The target was the four-helix bundle copper-binding protein from Cytophagales.

Target sequence: MRTQDKELIRKLADCAAACHACAVACLEEENVKKMAECIRLDLDCSSSCENAIGYVSRGSRYVNEIVKQCSVISKACEEECRKHDSDHCQACADACHACHQACEAFV

Starting nanobody (VHH), numbered sequentially along the chain: EVQLVESGGGLVQPGGSLTLSCAASGFTVSSYFMAWYRQAPGKKRELVAYIYSDGSISYMKSVKGRFTISRDNAKNSVYLQMNSLRAEDTAVYYCAAVDFARAKSYWGQGTLVTVSS

Predicted structure:
Amino acid sequence: MRTQDKELIRKLADCAAACHACAVACLEEENVKKMAECIRLDLDCSSSCENAIGYVSRGSRYVNEIVKQCSVISKACEEECRKHDSDHCQACADACHACHQACEAFV
Amino acid sequence: EVQLVESGGGLVQPGGSLTLSCAASGFTVSSYFMAWYRQAPGKKRELVAYIYSDGSISYMKSVKGRFTISRDNAKNSVYLQMNSLRAEDTAVYYCAAVDFARAKSYWGQGTLVTVSS
């Protein structure tokens, strides 16, 4: 497995974890409806990152398509999370930013 | 037990330089996403630069080429070298360590940088 593959898998794993943690933390906010779009993107991003880890690890012939999808979703999740001042949203935005950068460098 | 202590802020003229330091205890800086944020009066806090555990680095567009983030594992510290300072760089600068698994950040108390003629 290439060094670039290992770097991407680490960022995908961190991003998936941050998105799951952020989604749950958003559900605990006083105004959960304000956080609805953030929660939706957290769920999409975590699922995409988890899936991408498998494709990268297997060296799938479809890895570039999957990583490109993850790049798009992680960017959207970053942008949404940046709108919110809470620590969980900012931490998630940081993870998504690094993941997006790694996805772009991979393809 | 996790602590981050920033230092190195102060008053500097436009075009000047400052080095900010972030001394960490309770964890190892090389194992974490380490970042500098800043918050100017009346503005939202913004990410300035980060260094990922694998050593990859990123900067916000307005500081790229002027600021340099670095990590000294022996001193368990992170630095921000700020060159060619401008009035718009005036802010409180914060060091942060991000625990992605808990979606939690640890923050220092901040150090004030004032760029004024």
């Amino acid at each position: 497995m290439r060094t670039q593959d290992k770097e991407l898998i680490r960022k995908l794993a961190d991003c998936a974890a941050a998105c799951h943690a952020c989604a749950v933390a958003c559900l605990e906010e006083e105004n959960v409806k304000k956080m609805a779009e953030c929660i939706r993107l957290d769920l999409d991003c975590s699922s995409s990152c988890e899936n991408a880890i498998g494709y990268v690890s297997r060296g799938s012939r479809y890895v570039n398509e999957i990583v490109k999808q993850c790049s798009v979703i992680s960017k959207a999740c970053e942008e949404e999370c940046r709108k919110h001042d809470s620590d969980h949203c900012q931490a998630c935005a940081d993870a998504c930013h690094a993941c997006h950068q790694a996805c772009e460098a991979f393809v | 037990e996790v602590q981050l202590v920033e230092s190195g802020g102060g008053l500097v003229q436009p075009g000047g330089s400052l080095t900010l330091s972030c001394a960490a205890s309770g964890f190892t800086v090389s194992s974490y996403f380490m970042a500098w944020y800043r918050q100017a009066p009346g503005k939202k806090r913004e990410l300035v630069a980060y260094i990922y555990s694998d050593g990859s680095i990123s900067y916000m567009k307005s500081v790229k080429g002027r600021f340099t983030i670095s990590r000294d594992n022996a001193k368990n510290s992170v630095y921000l070298q700020m060159n060619s300072l401008r009035a718009e760089d005036t802010a409180v600068y914060y060091c942060a360590a991000v625990d992605f698994a808990r979606a939690k950040s640890y923050w220092g108390q901040g150090t004030l940088v004032t760029v004024s003629s």

All structures and binding effects described here were predicted by computation, not measured.

Variant 1, F100H: binding was predicted to deteriorate sharply versus the running best, which was still the starting design. Phe100, in the binder's CDR3 loop, had packed against target Asp14, Ala18, Asp94 and Ala95. With histidine there, the binder could not be placed reliably. The smaller, more polar ring was probably a poor partner for the alanine methyl groups.

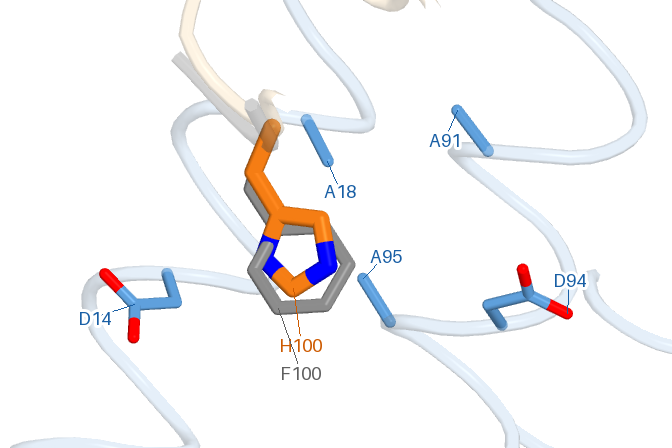
F100H is shown with the old side chain in gray, the new one in orange, and target Asp14, Ala18, Ala91, Asp94 and Ala95 in blue. The close-ups each come from a single predicted structure, whose polar contacts are dashed; only those that persist from model to model count as bonds in the text.

With A103W, variant 2 was predicted to rank far below the running best as a binder. Ala103 in CDR3 had rested against target Ala21 and His88, and tryptophan left the complex without a dependable model. Its large indole ring may have been too bulky for a site so close to the target's helices.

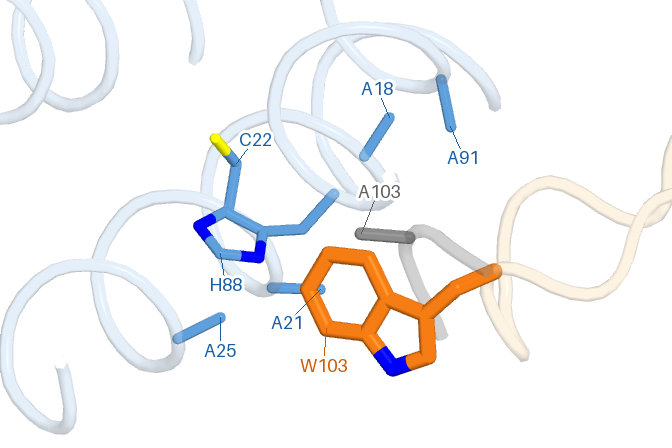
A103W is shown among target Ala18, Ala21, Cys22, Ala25, His88 and Ala91.

Variant 3 combined F100L and A103V in CDR3, and the computed effect on binding was favorable. Leu100 kept the packing on target Asp14, Asp94 and Ala95 but gave up Ala18. Val103 retained target Ala21 and His88 and added Ala18, Cys22, Ala91 and Cys92, while binder Tyr52 lost its packing on target Arg10. Valine seemed to fill a largely nonpolar patch better than alanine, although neither substitution was tested alone. Both were carried forward in the new running best.

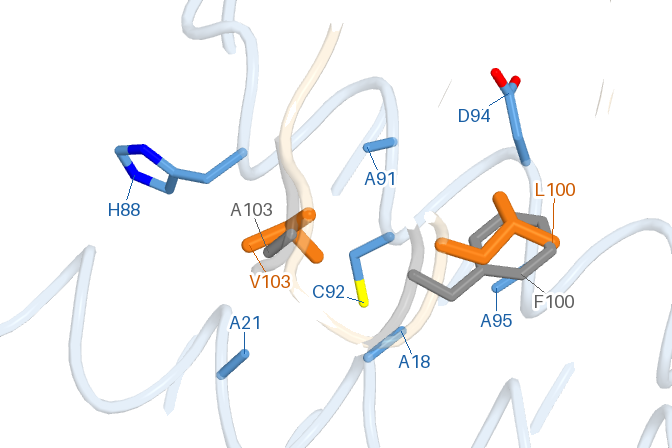
F100L and A103V are shown with target Ala18, Ala21, His88, Ala91, Cys92, Asp94 and Ala95.

Variant 4, F33L and S56L: modelled binding fell steeply from that of the running best. Phe33 in CDR1 had packed against target Asp94, and Ser56 in CDR2 had hydrogen-bonded to target Lys11. No trustworthy arrangement emerged with the two leucines. Losing the flat ring, the hydroxyl group or both could have been responsible.

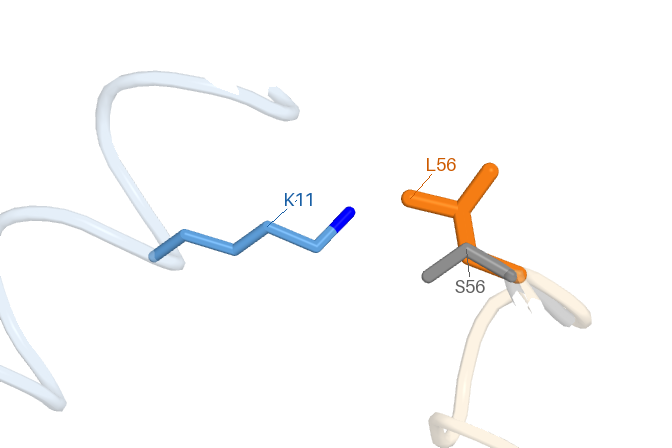
S56L is shown beside target Lys11, with the variant overlaid on the earlier design's pose.

With A101V, variant 5 was expected to bind less well than the running best. Ala101 in CDR3 had only grazed target Asp14, Ala17, Ala18 and Ala21. Valine packed against Ala17, and binder Lys44 gained a hydrogen bond to the backbone of target Lys83, but binder Leu100 lost its packing on Asp14. A side chain branched so near the backbone may have disturbed the loop.

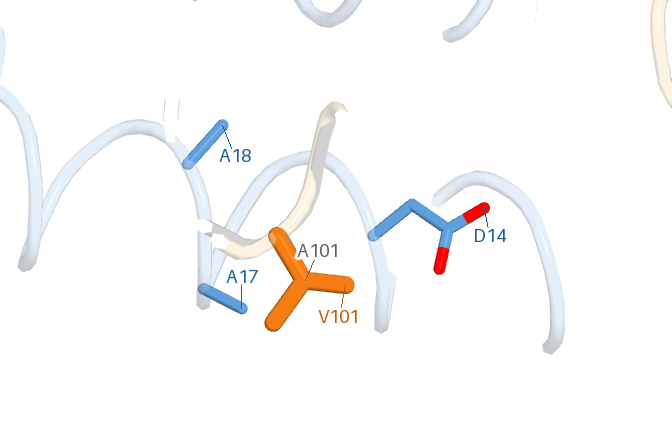
A101V is shown with target Asp14, Ala17 and Ala18.

Variant 6 paired S56Q with A101V, and the prediction was strongly unfavorable. The binder had no well-defined position once Ser56, the partner of target Lys11, and the lightly contacting Ala101 were both replaced. Since A101V alone had cost less, glutamine probably added to the loss, perhaps being too long to reproduce serine's hydrogen bond.

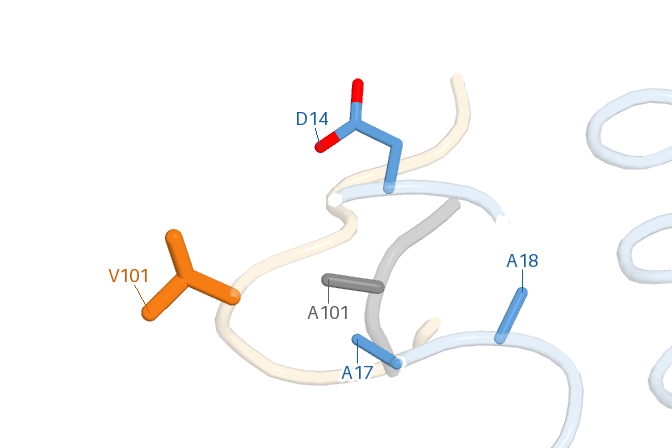
A101V is shown near target Asp14, Ala17 and Ala18, with the variant overlaid on the earlier design's pose.

Variant 7, S53I, D54S and S56T: predicted binding was far poorer than for the running best. In CDR2, Ser53 had hydrogen-bonded to target Arg10, while Asp54 and Ser56 had held target Lys11 through a salt bridge and a hydrogen bond. No reliable complex was obtained. Any relief of repulsion between Asp54 and nearby target Glu7 was apparently outweighed by disruption of this polar network.

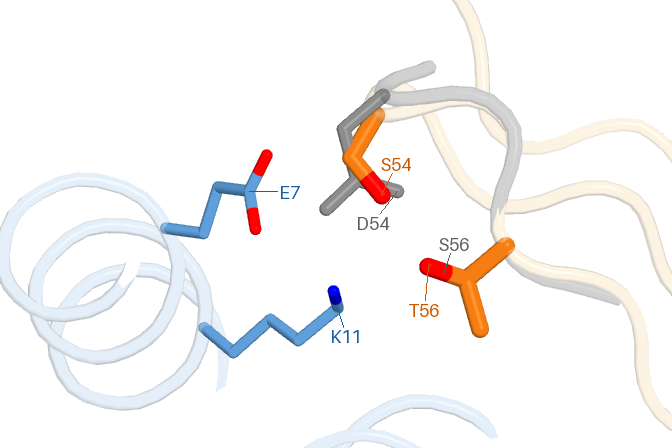
D54S and S56T are shown with target Glu7 and Lys11, superimposed on the earlier design's pose.

With A101Q, variant 8 was predicted to rank above the running best. Where the CDR3 alanine had made only glancing contact, glutamine packed against target Asp14 and Ala17 and hydrogen-bonded to Asp14. Binder Leu47 also gained packing on target Arg82. Unlike valine, glutamine offered a flexible stem and an amide able to reach the carboxylate, which plausibly explained the difference. A101Q joined the running best.

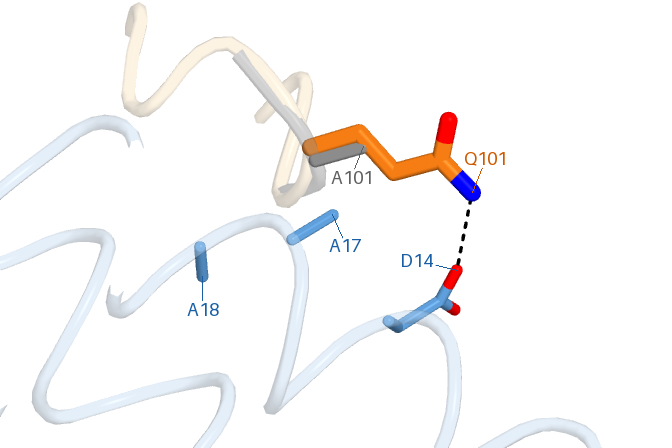
A101Q is shown with target Asp14, Ala17 and Ala18.

Variant 9 carried S58D in CDR2, and its computed effect on binding was about neutral. Serine had hydrogen-bonded to target His97, whereas aspartate bonded to both His97 and target Gln101. The added bond may only have repaid the cost of stripping water from a charged group. The running best was unchanged.

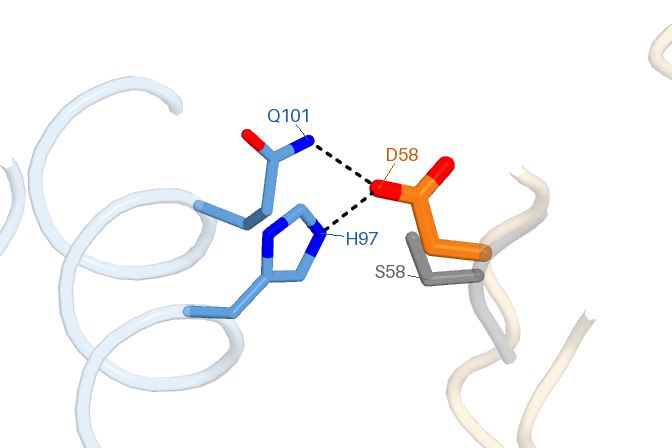
S58D is shown with target His97 and Gln101.

Variant 10, Y50L, D54E and S58Y: binding was predicted to worsen greatly versus the running best. These CDR2 positions had supplied, respectively, packing on target His97 and Ala98, the salt bridge to Lys11 and a hydrogen bond to His97. The variant had no convincing binding mode, and the loss could not be assigned to any one substitution.

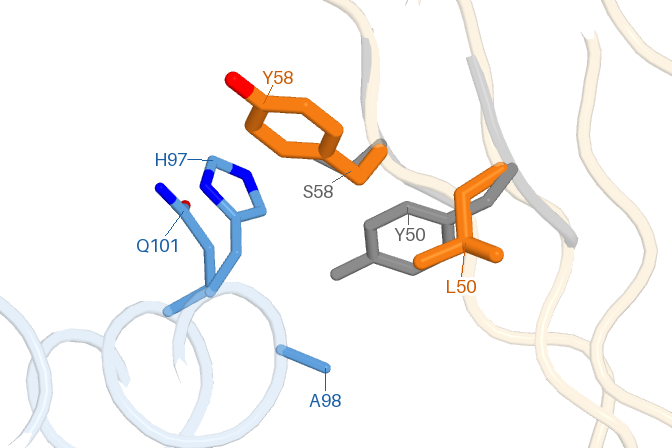
Y50L and S58Y are shown with target His97, Ala98 and Gln101, superimposed on the earlier design's pose.

With S58D, D99E and S105M, variant 11 was expected to bind better than the running best. Asp58 kept the hydrogen bond to target His97 and added both a bond and packing to target Gln101. In CDR3, position 99 made no consistent contact before or after. Ser105 had merely brushed target Asp87 and Ala91, whereas methionine packed against both and against Gln90. Its longer reach was a plausible source of the gain, as S58D alone had been neutral, but its effect was not isolated. All three substitutions were carried forward.

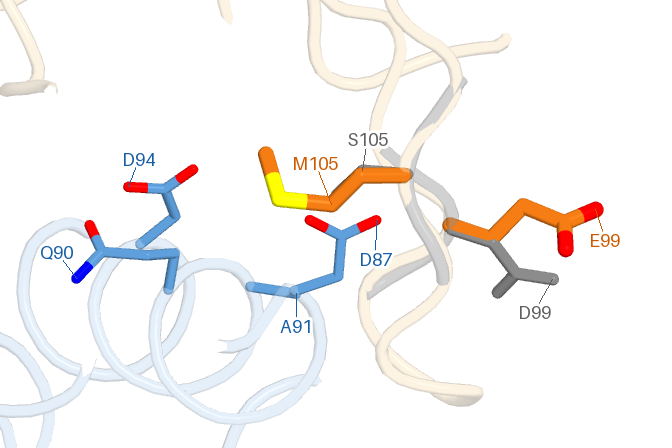
S105M and D99E are shown with target Asp87, Gln90, Ala91 and Asp94.

Variant 12 introduced Q101Y and M105Y, and the modelled effect was strongly unfavorable. Binder Gln101 had engaged target Asp14 and Ala17, and Met105 had lain across target Asp87, Gln90 and Ala91. With two tyrosines in CDR3, the binder's placement became uncertain. One or both rigid rings may have failed to fit where flexible chains had.

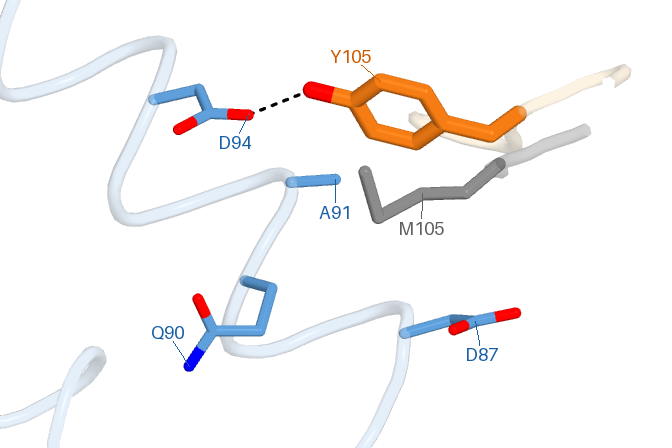
M105Y is shown with target Asp87, Gln90, Ala91 and Asp94.

Variant 13, Y50Q, S53Q and D54N: computed binding dropped far below that of the running best. Tyr50's packing on target His97 and Ala98 dwindled to faint contact, and Gln53 did not replace serine's hydrogen bond to target Arg10. Asn54 lost the salt bridge to target Lys11 and only skimmed Glu7 and Arg10. Amides appeared to be poor stand-ins for the ring, hydroxyl and charge of CDR2, though their separate costs were unknown.

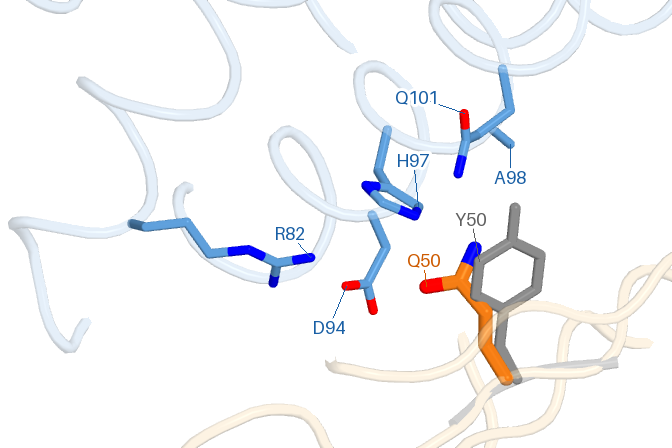
Y50Q is shown with target Arg82, Asp94, His97, Ala98 and Gln101.

With S53D, variant 14 was predicted to rank far below the running best. Binder Ser53 had hydrogen-bonded to target Arg10, so aspartate might have seemed a natural partner, yet no dependable complex emerged. Extra negative charge beside binder Asp54 and target Asp14 was a possible liability, but the contacts did not establish a cause.

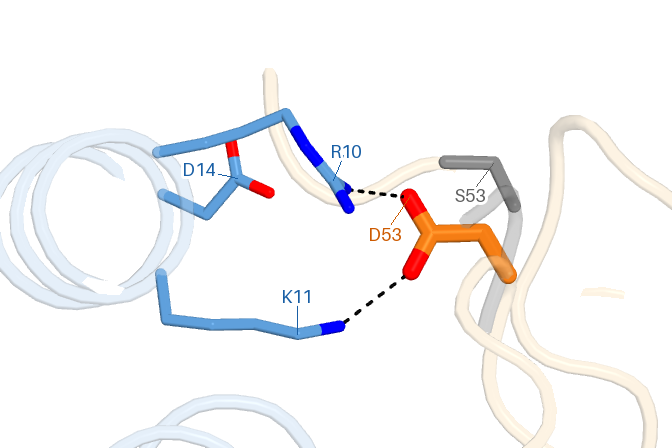
S53D is shown with target Arg10, Lys11 and Asp14.

Variant 15 carried L100N, and the predicted effect on binding was highly unfavorable. The CDR3 leucine had packed against target Asp14, Asp94 and Ala95, of which asparagine retained only Ala95. Because the two side chains are broadly similar in shape, this result, like that of F100H, suggested a need for hydrophobic character at this position.

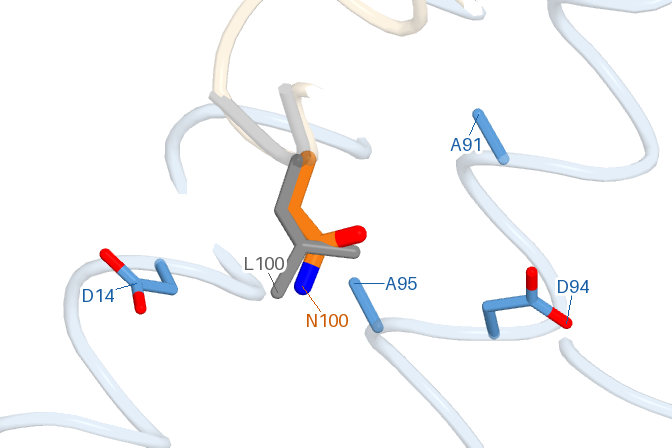
L100N is shown with target Asp14, Ala91, Asp94 and Ala95.

Variant 16, S53D, L100F and Q101A: binding was predicted to deteriorate versus the running best. Asp53 formed a salt bridge to target Arg10 in place of serine's hydrogen bond, and Phe100 kept leucine's packing partners. However, Ala101 lost the hydrogen bond to target Asp14 and only grazed Ala17 and Ala21, while binder Val103 lost its packing on target Cys92. These CDR3 losses may have outweighed the salt bridge. Why S53D was less damaging in this combination than alone remained unclear.

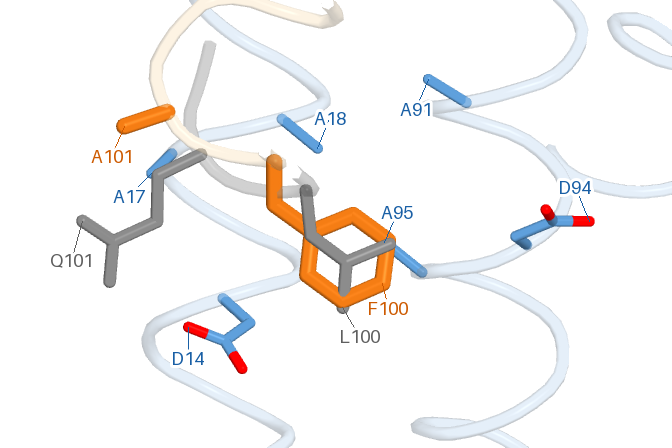
L100F and Q101A are shown with target Asp14, Ala17, Ala18, Ala91, Asp94 and Ala95.

With D54K and D58L, variant 17 was expected to bind far less well than the running best, and it could not be positioned reliably. Lysine put a positive charge where binder Asp54 had paired with target Lys11. Leucine could not make Asp58's hydrogen bonds to target His97 and Gln101. Either CDR2 change might have accounted for the result.

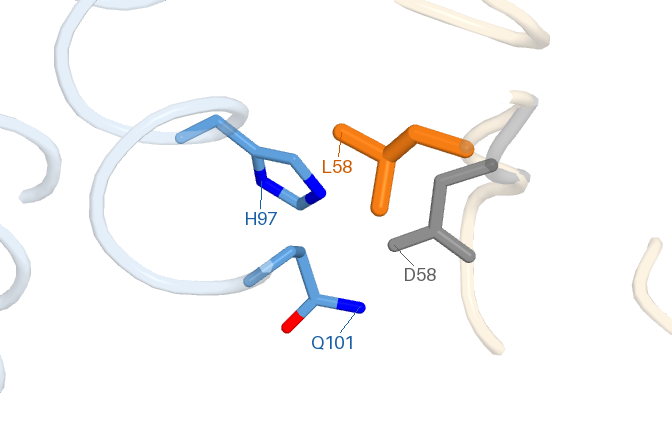
D58L is shown with target His97 and Gln101, superimposed on the earlier design's pose.

Variant 18 combined Q101G, R102K and V103A in CDR3, and the computed effect was unfavorable. Glycine gave up the hydrogen bond to target Asp14 and made only light contacts, while position 102 brushed target Ala21 as before. Ala103 kept target Ala21, Cys22 and His88 but lost Ala18, Ala91 and Cys92. Elsewhere, binder Trp107 gained packing on target Asp87, and binder Leu100 lost it on Asp94. The shortened side chains probably left the interface underfilled.

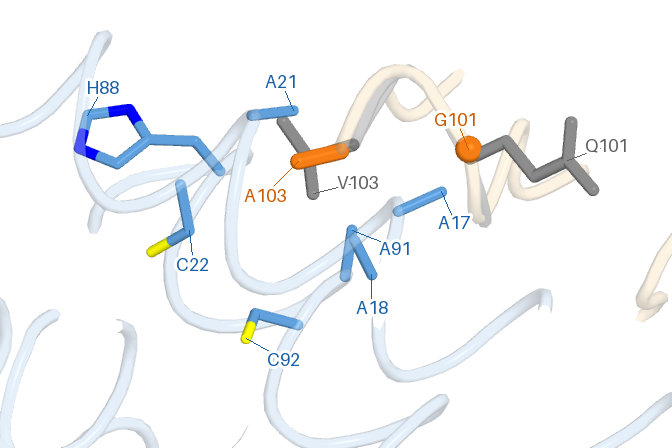
V103A and Q101G are shown with target Ala17, Ala18, Ala21, Cys22, His88, Ala91 and Cys92.

Variant 19, D58N: modelled binding deteriorated sharply versus the running best. Binder Asp58 had hydrogen-bonded to target His97 and Gln101, and its amide counterpart yielded no credible complex. Loss of charge alone was an unlikely explanation, since uncharged serine had earlier done about as well as aspartate. The contacts did not explain so large a drop.

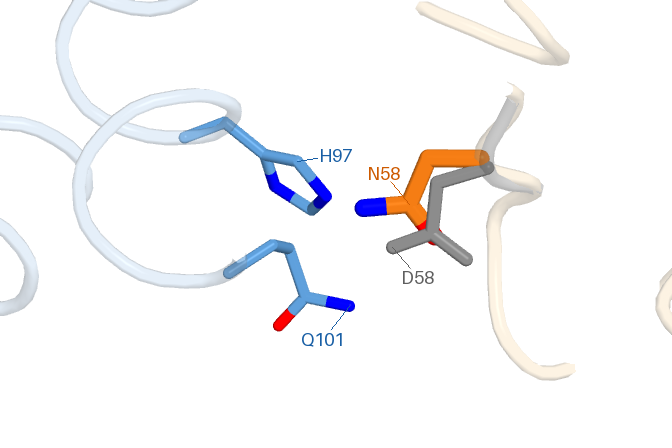
D58N is shown with target His97 and Gln101.

The best design overall was variant 11, which carried S58D, D99E, F100L, A101Q, A103V and S105M. It was predicted to bind far better than the starting nanobody, and its interface was modelled with confidence.

Final sequence: EVQLVESGGGLVQPGGSLTLSCAASGFTVSSYFMAWYRQAPGKKRELVAYIYSDGSIDYMKSVKGRFTISRDNAKNSVYLQMNSLRAEDTAVYYCAAVELQRVKMYWGQGTLVTVSS

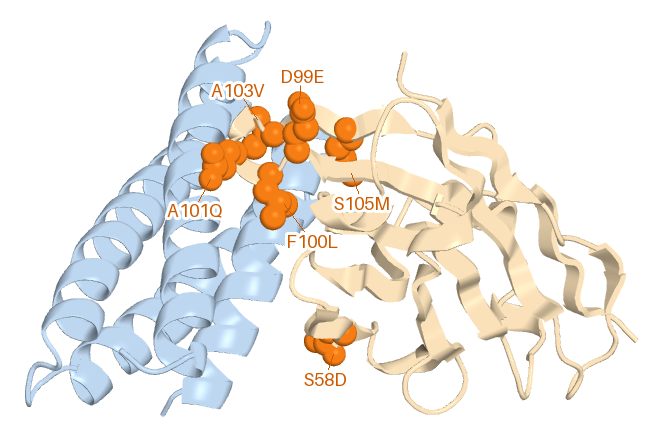
The whole final complex is shown with the target in pale blue, the binder in pale orange and the side chains that differ from the start as orange spheres.

Taken together, the predictions favored a CDR3 that covered the target's alanine-rich helical surface with well-fitted side chains. The preferred set was a hydrophobic residue such as leucine at binder position 100, glutamine at 101 to bond with target Asp14, compact valine at 103 against target Ala21 and Ala91, and flexible methionine at 105 across target Asp87 and Gln90. Of these gains, only that of glutamine was isolated. Polar residues at 100, valine at 101, tryptophan at 103 and paired tyrosines at 101 and 105 were disfavored, as was the variant that trimmed both 101 and 103.

In CDR2, the predictions favored keeping the existing chemistry: aromatic Tyr50 against target His97 and Ala98, small Ser53 bonded to target Arg10, and acidic Asp54 with Ser56 at target Lys11. Every variant that altered any of these lost ground, though usually with several substitutions at once. Binder position 58 accepted serine or aspartate beside target His97, but not asparagine. Binder Phe33, Tyr52 and Val98, with framework residues Tyr37, Lys44, Leu47 and Trp107, completed the modelled interface and were never varied individually. The favored binder thus extended its CDR3 contacts without excess bulk and preserved the polar network of CDR2.